# Editing a nanobody against an Oceanithermus DUF4258 protein

The target is a DUF4258 domain-containing protein from Oceanithermus sp., possibly a single domain of it: MTRTVKIRYTKHALRRMRERKISKGQVALALREPDHLYRDMGLQVAERKTDRGNILRVYFREENGVETVVLVITVYRTRRWGKGRMKR

The starting binder is a nanobody (VHH): QVQLAESGGGLVQAGGSLRLSCAASGRTSDLGYMGWFRQAPGKERDFVAGIFLSERVIYYADSVKGRFTITRDNYKNTLYLQMDSLKPEDTAVYYCKGLQLGRGPGSGGAVWGQGTLVTVSS

The two are predicted to dock like this:
């Protein structure tokens, strides 16, 4: 039986997504089909190039429990893979 | 630094099963995500299934849920795709993708295998 991954968002992540016009669908896609994956500040980071040529950067961690949960901590866009600073 | 090699493709009748393998070699301890993608003739490469290092975060494309199962054997550094109840629409070249786990922005990156052909006859 295939398990369903649940995506949860912090209040901070939801606020940034609203301000930056980032949809839950875009975040789910970046987590499902990342182009880059790395660790930063104790979190995992998934990056995916968007159709507009910028990069969506998703900071997340996995939470253990009855369900498998991915908690999204923050999200933002950047212009290049090797550029940009950690955004809060 | 990491090489991926797919195998297990072939010709099968609709309703049949195949198991694909993706053997990883080189610096495999850095693989934090692996996935299967497929490309039918004349179409773009589509996501099939992906699995994170924890093996708890697993994604499937809607078109394959309930029929395909992705698993990862870290001891053998091999990714598997069990494909059951195959349909002619599953005909494609199947590619294995690995993401090296980087240490910061702009590090890490995708490695792809050469592909293995799956043909499902009606």
């Amino acid at each position: 039986m295939t398990r369903t991954v649940k995506i949860r968002y912090t209040k901070h992540a939801l606020r940034r997504m609203r301000e930056r016009k980032i949809s839950k669908g875009q975040v789910a896609l970046a987590l499902r089909e990342p182009d880059h994956l790395y660790r930063d500040m104790g979190l995992q980071v998934a990056e995916r190039k968007t159709d507009r040529g910028n990069i969506l950067r998703v900071y997340f961690r996995e939470e253990n429990g009855v369900e498998t949960v991915v908690l999204v901590i923050t999200v933002y866009r950047t212009r290049r893979w090797g550029k940009g600073r950690m955004k809060r | 630094q990491v090489q991926l090699a797919e195998s297990g493709g072939g010709l099968v009748q609709a309703g049949g099963s195949l198991r694909l393998s993706c053997a990883a070699s080189g610096r495999t301890s850095d693989l934090g995500y692996m996935g299967w993608f497929r490309q039918a003739p004349g179409k773009e490469r589509d996501f099939v299934a992906g699995i994170f290092l924890s093996e708890r975060v697993i994604y499937y494309a809607d078109s394959v849920k309930g029929r395909f199962t992705i698993t990862r054997d870290n001891y053998k550094n091999t990714l598997y795709l069990q494909m059951d109840s195959l349909k002619p629409e599953d005909t494609a070249v199947y590619y294995c993708k690995g993401l090296q786990l980087g240490r910061g922005p702009g590090s890490g990156g995708a490695v792809w295998g050469q592909g293995t052909l799956v043909t499902v006859s009606s």

The site centres on target residues Leu31 to Arg39, which run from a helix through a loop into a strand. Nearby lie target Val5, Phe60, Glu62 and Val70. The nanobody meets this surface with all three CDR loops and framework Phe47. Numbering is sequential along each chain, not by an antibody scheme, and every edit is to the binder. All structures and binding outcomes here are predicted, and none is measured.

## CDR2 and its neighbouring loops

What does F52N + G106A + S107A, spanning CDR2 and CDR3, do to the starting design?

Result: The combination is predicted to be beneficial and becomes the best design so far. Binder Phe52 lies against target Leu37 and Phe60, whereas the smaller, polar Asn52 hydrogen-bonds to target Gln44. Neither new alanine makes a lasting contact, so the backbone hydrogen bond from binder position 107 to target His36 goes. The pose shifts: binder Leu99 leaves target Leu37, and binder Pro105 moves from target Tyr38 to Asp35, His36 and Trp81. No single edit can be credited.

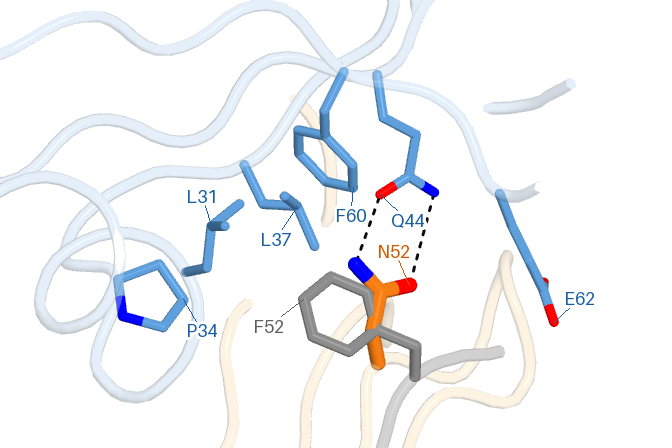
F52N near target Leu37, Gln44, Phe60 and Glu62, with the old side chain gray, the new one orange and target residues blue. The close-ups each come from a single predicted structure, whose polar contacts are dashed; some don't hold up in repeat predictions, and the text doesn't count them.

How does Y33R in CDR1 fare?

Result: Predicted binding is much weaker, and the edit is dropped. Binder Tyr33 rests on target Arg32 and Pro34 and hydrogen-bonds to the Arg32 backbone. The mutant has no reliable pose, but a flexible cation is plausibly a poor substitute for a ring beside a target arginine.

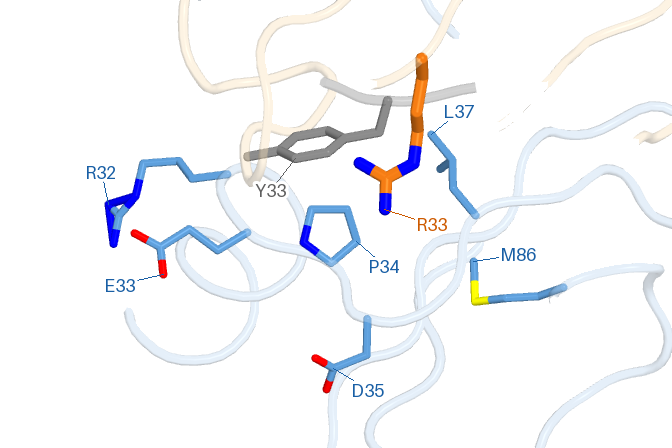
Y33R with target Arg32, Glu33 and Pro34.

What about V57T in CDR2?

Result: It comes out far behind in the prediction and is not kept. Binder Val57 sits against target Val5 and Val70. Threonine has a similar shape but brings a hydroxyl to this nonpolar patch, which may be why the mutant cannot be placed with confidence.

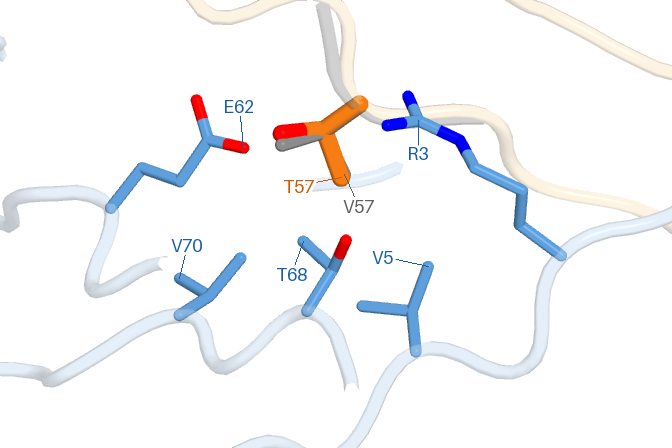
V57T, overlaid on the earlier design's pose, with target Val5, Glu62 and Val70.

What happens with R56G, one position earlier?

Result: This mutant comes out far ahead in the prediction and is now the best design so far. Binder Arg56 only grazes target Arg3, Glu62 and Asn64, and glycine merely brushes Asn64. The gains are nearby: binder Asn52 contacts and hydrogen-bonds to target Glu62, and the binder Glu55 backbone bonds to target Asn64. Binder Phe37 loses target Glu33, and binder Val57 loses target Val70. Glycine may allow a turn that brings the loop's polar groups to their partners.

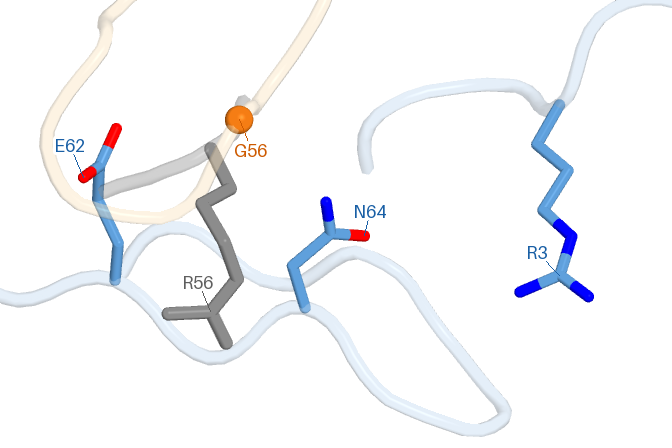
R56G with target Arg3, Glu62 and Asn64.

## The target's central loop and strand

All four edits are carried forward. How does adding Y33A in CDR1 compare?

Result: The edit is predicted to be strongly deleterious. Alanine lacks both the ring that covers target Arg32 and Pro34 and the hydroxyl suited to bonding with the Arg32 backbone. No dependable pose emerges. Since a small neutral residue fares poorly too, losing tyrosine probably matters beyond any effect of arginine's charge.

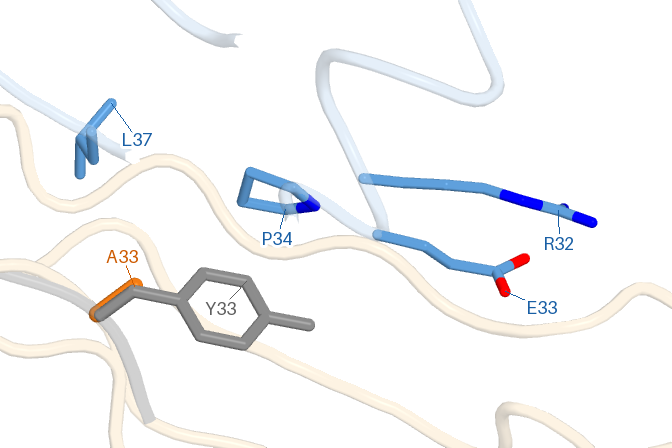
Y33A, overlaid on the earlier pose, with target Arg32 and Pro34.

What is the effect of E55S + G102P + G104S, in CDR2 and CDR3?

Result: Predicted binding is far weaker than for the best design so far. Binder Gly102 pairs backbone to backbone with target Leu37, while proline, which has no amide hydrogen and restricts the chain, barely reaches that strand. Binder Ser55 still touches target Glu62 but lacks the backbone bond to Asn64. Binder position 104 loses its faint touch on target His36, and binder Pro105 leaves target Trp81. Proline is a reasonable suspect, though the edits are not separated.

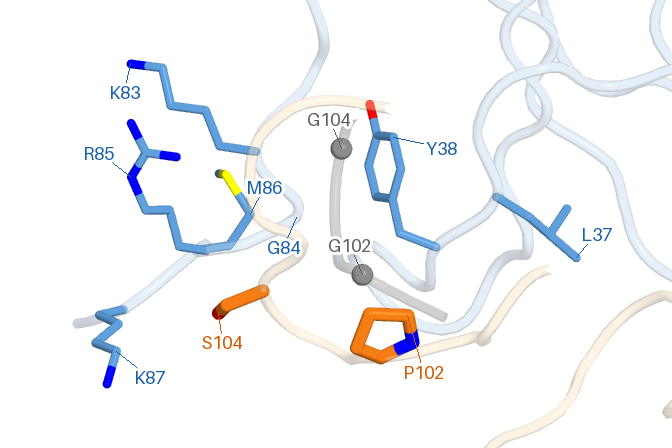
G102P + G104S with target Leu37, Tyr38 and Met86.

What does L101I do in CDR3?

Result: The mutant falls well behind in the prediction. Binder Leu101 leans on target Leu37, and with isoleucine the pose is uncertain. Both are hydrophobic, so branching closer to the backbone may spoil the fit or disturb the pairing at binder Gly102.

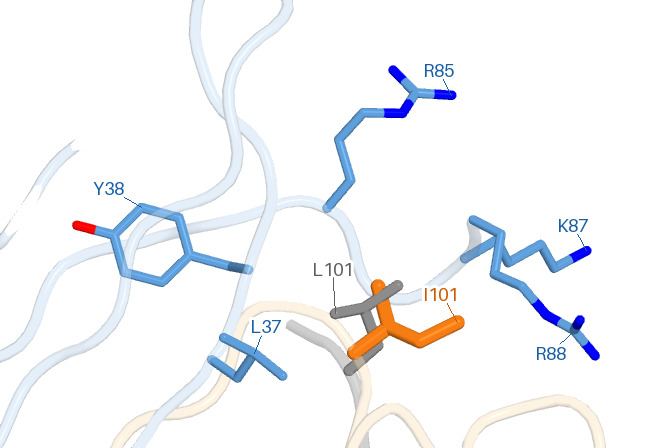
L101I, overlaid on the earlier pose, with target Leu37 and Tyr38.

## CDR1 and the edges of the site

How does G32L in CDR1 turn out?

Result: It is predicted to be highly deleterious. Binder Gly32 just brushes target Leu37. Leucine might seem a natural partner for that residue, yet the mutant has no trustworthy pose. There may be no room for a side chain, or the loop may need glycine's backbone freedom.

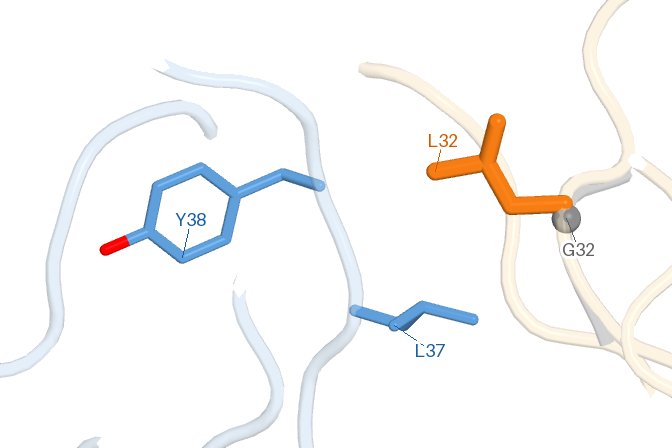
G32L with target Leu37 and Tyr38.

And D30S, in the same loop?

Result: Binding is predicted to be much weaker. Binder Asp30 has only a glancing contact with target Met86, and the serine mutant is not confidently placed. So slight a contact does not explain the loss.

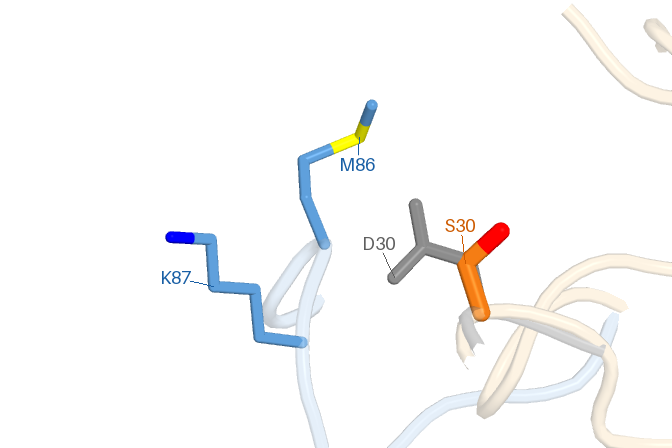
D30S, overlaid on the earlier pose, with target Met86 and Lys87.

What follows from Y33G + V57S + G104S, one edit in each CDR?

Result: The prediction puts this mutant far behind, with no reliable pose. It removes the binder's ring from target Arg32 and Pro34, and shrinks binder Val57, which now lies against target Val5, Glu62, Asn64 and Thr68. Binder Gly104 only skims target His36. The outcome agrees with earlier edits at positions 33 and 57 but isolates nothing.

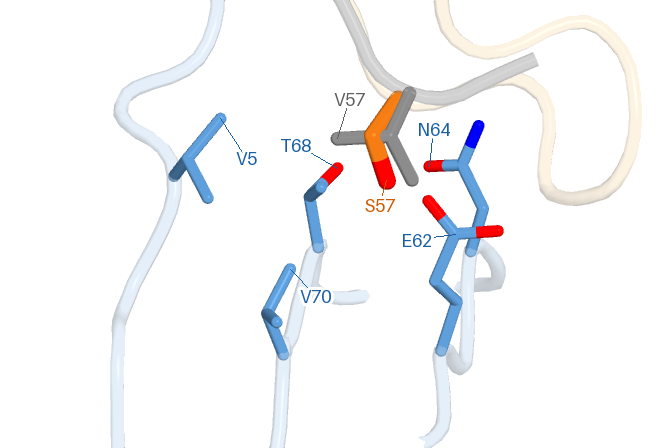
V57S, overlaid on the earlier pose, with target Val5, Glu62, Asn64 and Thr68.

How does G56N in CDR2 compare?

Result: The edit is predicted to be markedly deleterious. Binder Asn56 makes no persistent contact, even with target Asn64. Binder Asn52 loses target Glu62, and binder Glu55 loses its backbone bond to Asn64, undoing the gains that came with glycine. With both arginine and asparagine behind it, glycine probably serves the loop's shape.

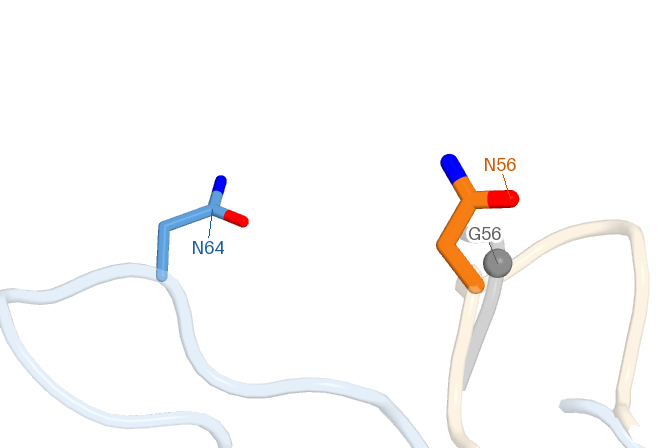
G56N with target Asn64.

What about S29Q in CDR1?

Result: Predicted binding drops sharply, and the pose becomes uncertain. Binder Ser29 has no regular contact with the target, so contacts offer no explanation.

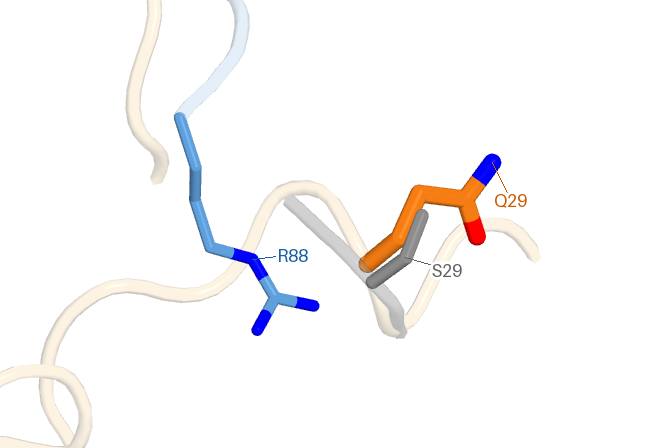
S29Q, overlaid on the earlier pose, with target Arg88.

## The nonpolar contacts across the CDRs

What does L99P do in CDR3?

Result: It comes out far behind in the prediction. Binder Leu99 spreads across target Pro34, Asp35 and His36. The mutant yields no convincing pose, perhaps because proline cannot cover that surface as leucine does and also constrains the backbone.

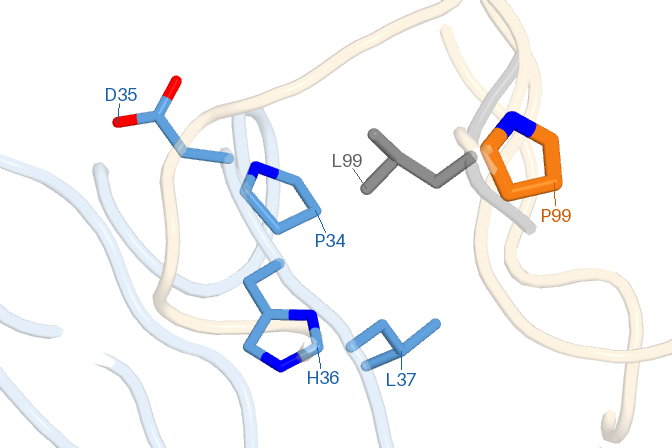
L99P, overlaid on the earlier pose, with target Pro34, Asp35 and His36.

How does V57Y in CDR2 fare?

Result: Predicted binding is much weaker. Binder Tyr57 keeps target Val5 and Glu62, trades Asn64 and Thr68 for Val70, and hydrogen-bonds to the Glu62 backbone. Binder Phe37 also regains target Glu33. However, binder Asn52 loses target Glu62, while binder Glu55 switches its backbone bond from target Asn64 to Arg3 and sits near the like charge of Glu62. The ring seems to win contacts by displacing its own loop.

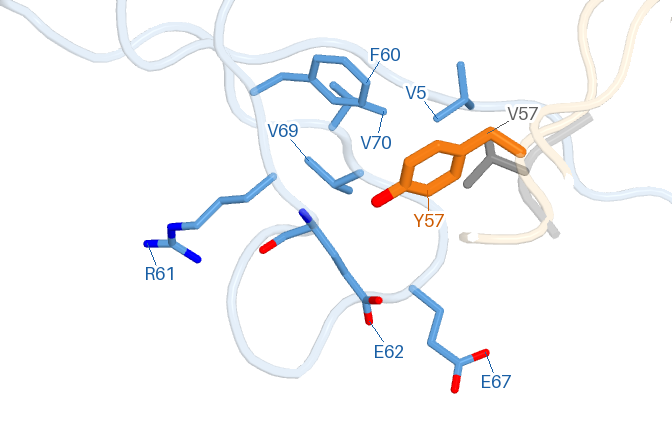
V57Y with target Val5, Glu62 and Val70.

What is the outcome of Y33R + I58M + L101Y, across the three CDRs?

Result: The set is predicted to be strongly deleterious, and no pose is dependable. It replaces binder Tyr33 on target Arg32 and Pro34, binder Leu101 on target Leu37, and binder Ile58, which hardly meets target Val5. Y33R alone fared poorly in an earlier design, so little can be concluded about the other edits.

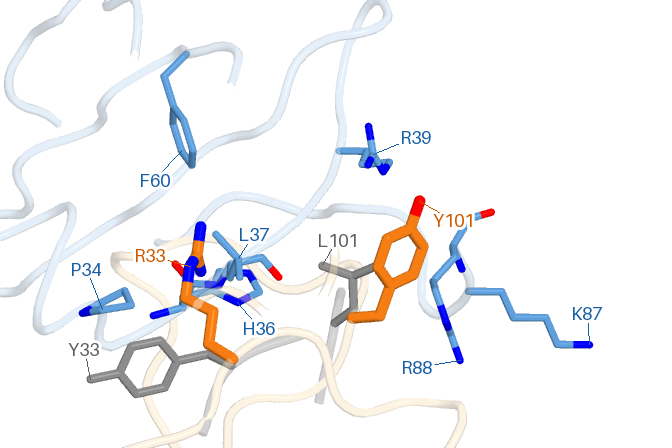
Y33R + L101Y, overlaid on the earlier pose, with target Pro34, His36 and Leu37.

What happens with G32N in CDR1?

Result: The mutant trails by a wide margin in the prediction and has no secure pose. Binder Gly32 makes only a light contact with target Leu37. Polar asparagine fares poorly just as nonpolar leucine does, which points to space or backbone shape more than polarity.

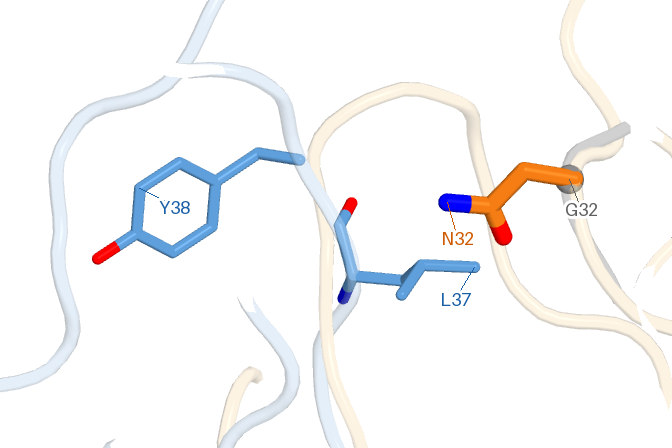
G32N, overlaid on the earlier pose, with target Leu37 and Tyr38.

And L99H in CDR3?

Result: Binding is expected to be far weaker, and the placement is again uncertain. Histidine is flatter and more polar than leucine. Taken with the proline mutant, this suggests that target Pro34, Asp35 and His36 suit leucine's nonpolar shape.

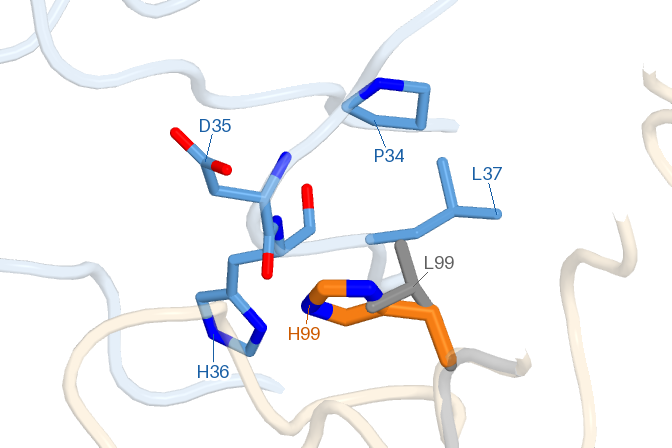
L99H, overlaid on the earlier pose, with target Pro34, Asp35 and His36.

What does Y59W do in CDR2?

Result: The edit is predicted to be heavily deleterious. Binder Trp59 keeps tyrosine's contacts with target Val5, Leu31 and Arg32 and adds Ile7. Yet binder Asn52 parts from target Glu62, and binder Glu55 loses its bond to target Asn64 and lies close to the negative Glu62. As with V57Y, extra bulk appears to unsettle the loop's polar contacts.

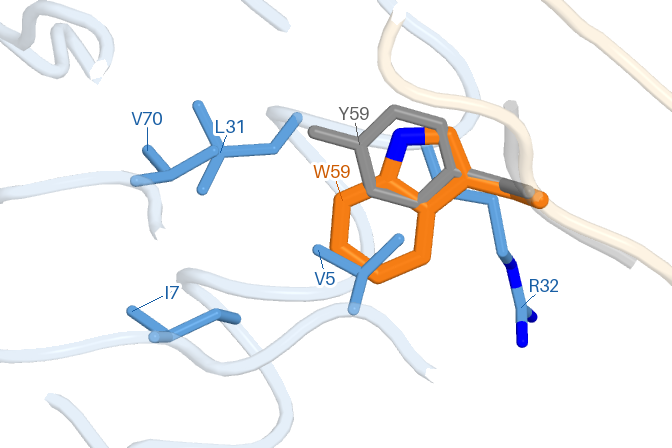
Y59W with target Val5, Ile7, Leu31 and Arg32.

## The whole interface

The best design overall carries F52N + R56G + G106A + S107A. It comes out far ahead of the start in the prediction, with a confidently modelled interface: QVQLAESGGGLVQAGGSLRLSCAASGRTSDLGYMGWFRQAPGKERDFVAGINLSEGVIYYADSVKGRFTITRDNYKNTLYLQMDSLKPEDTAVYYCKGLQLGRGPAAGGAVWGQGTLVTVSS

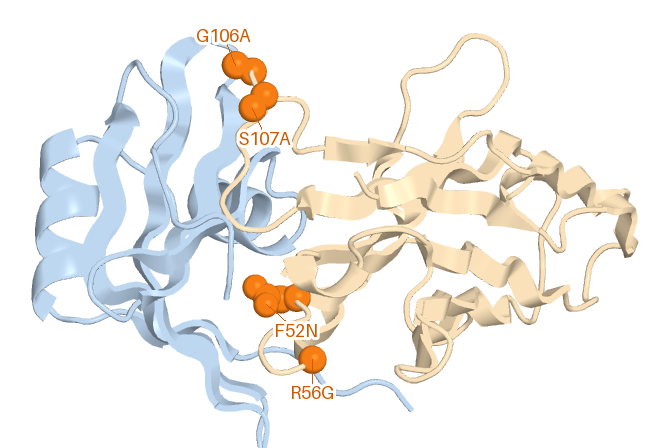
The final complex, with the target pale blue, the binder pale orange and side chains that differ from the start as orange spheres.

Along target Arg32 to Leu37, the predictions favor tyrosine at binder position 33, leucines at 99 and 101, and backbone pairing through Gly102. Binder Phe47, Pro105 and Lys97, which forms a salt bridge with target Asp35, also contribute contacts, though none was edited.

In CDR2, the predictions favor glycine at 56, apparently letting binder Asn52 bond to target Glu62 as well as Gln44, and the binder Glu55 backbone to target Asn64. Beside target Val5, they favor a compact, nonpolar valine at 57 and tyrosine over tryptophan at 59.

They argue against side chains at binder Gly32 and Gly56, proline at 99, and bulk that adds contacts at the cost of CDR2's hydrogen bonds. Even binder Ser29 and Asp30, with little or no target contact, are better left in place than swapped for the residues tried.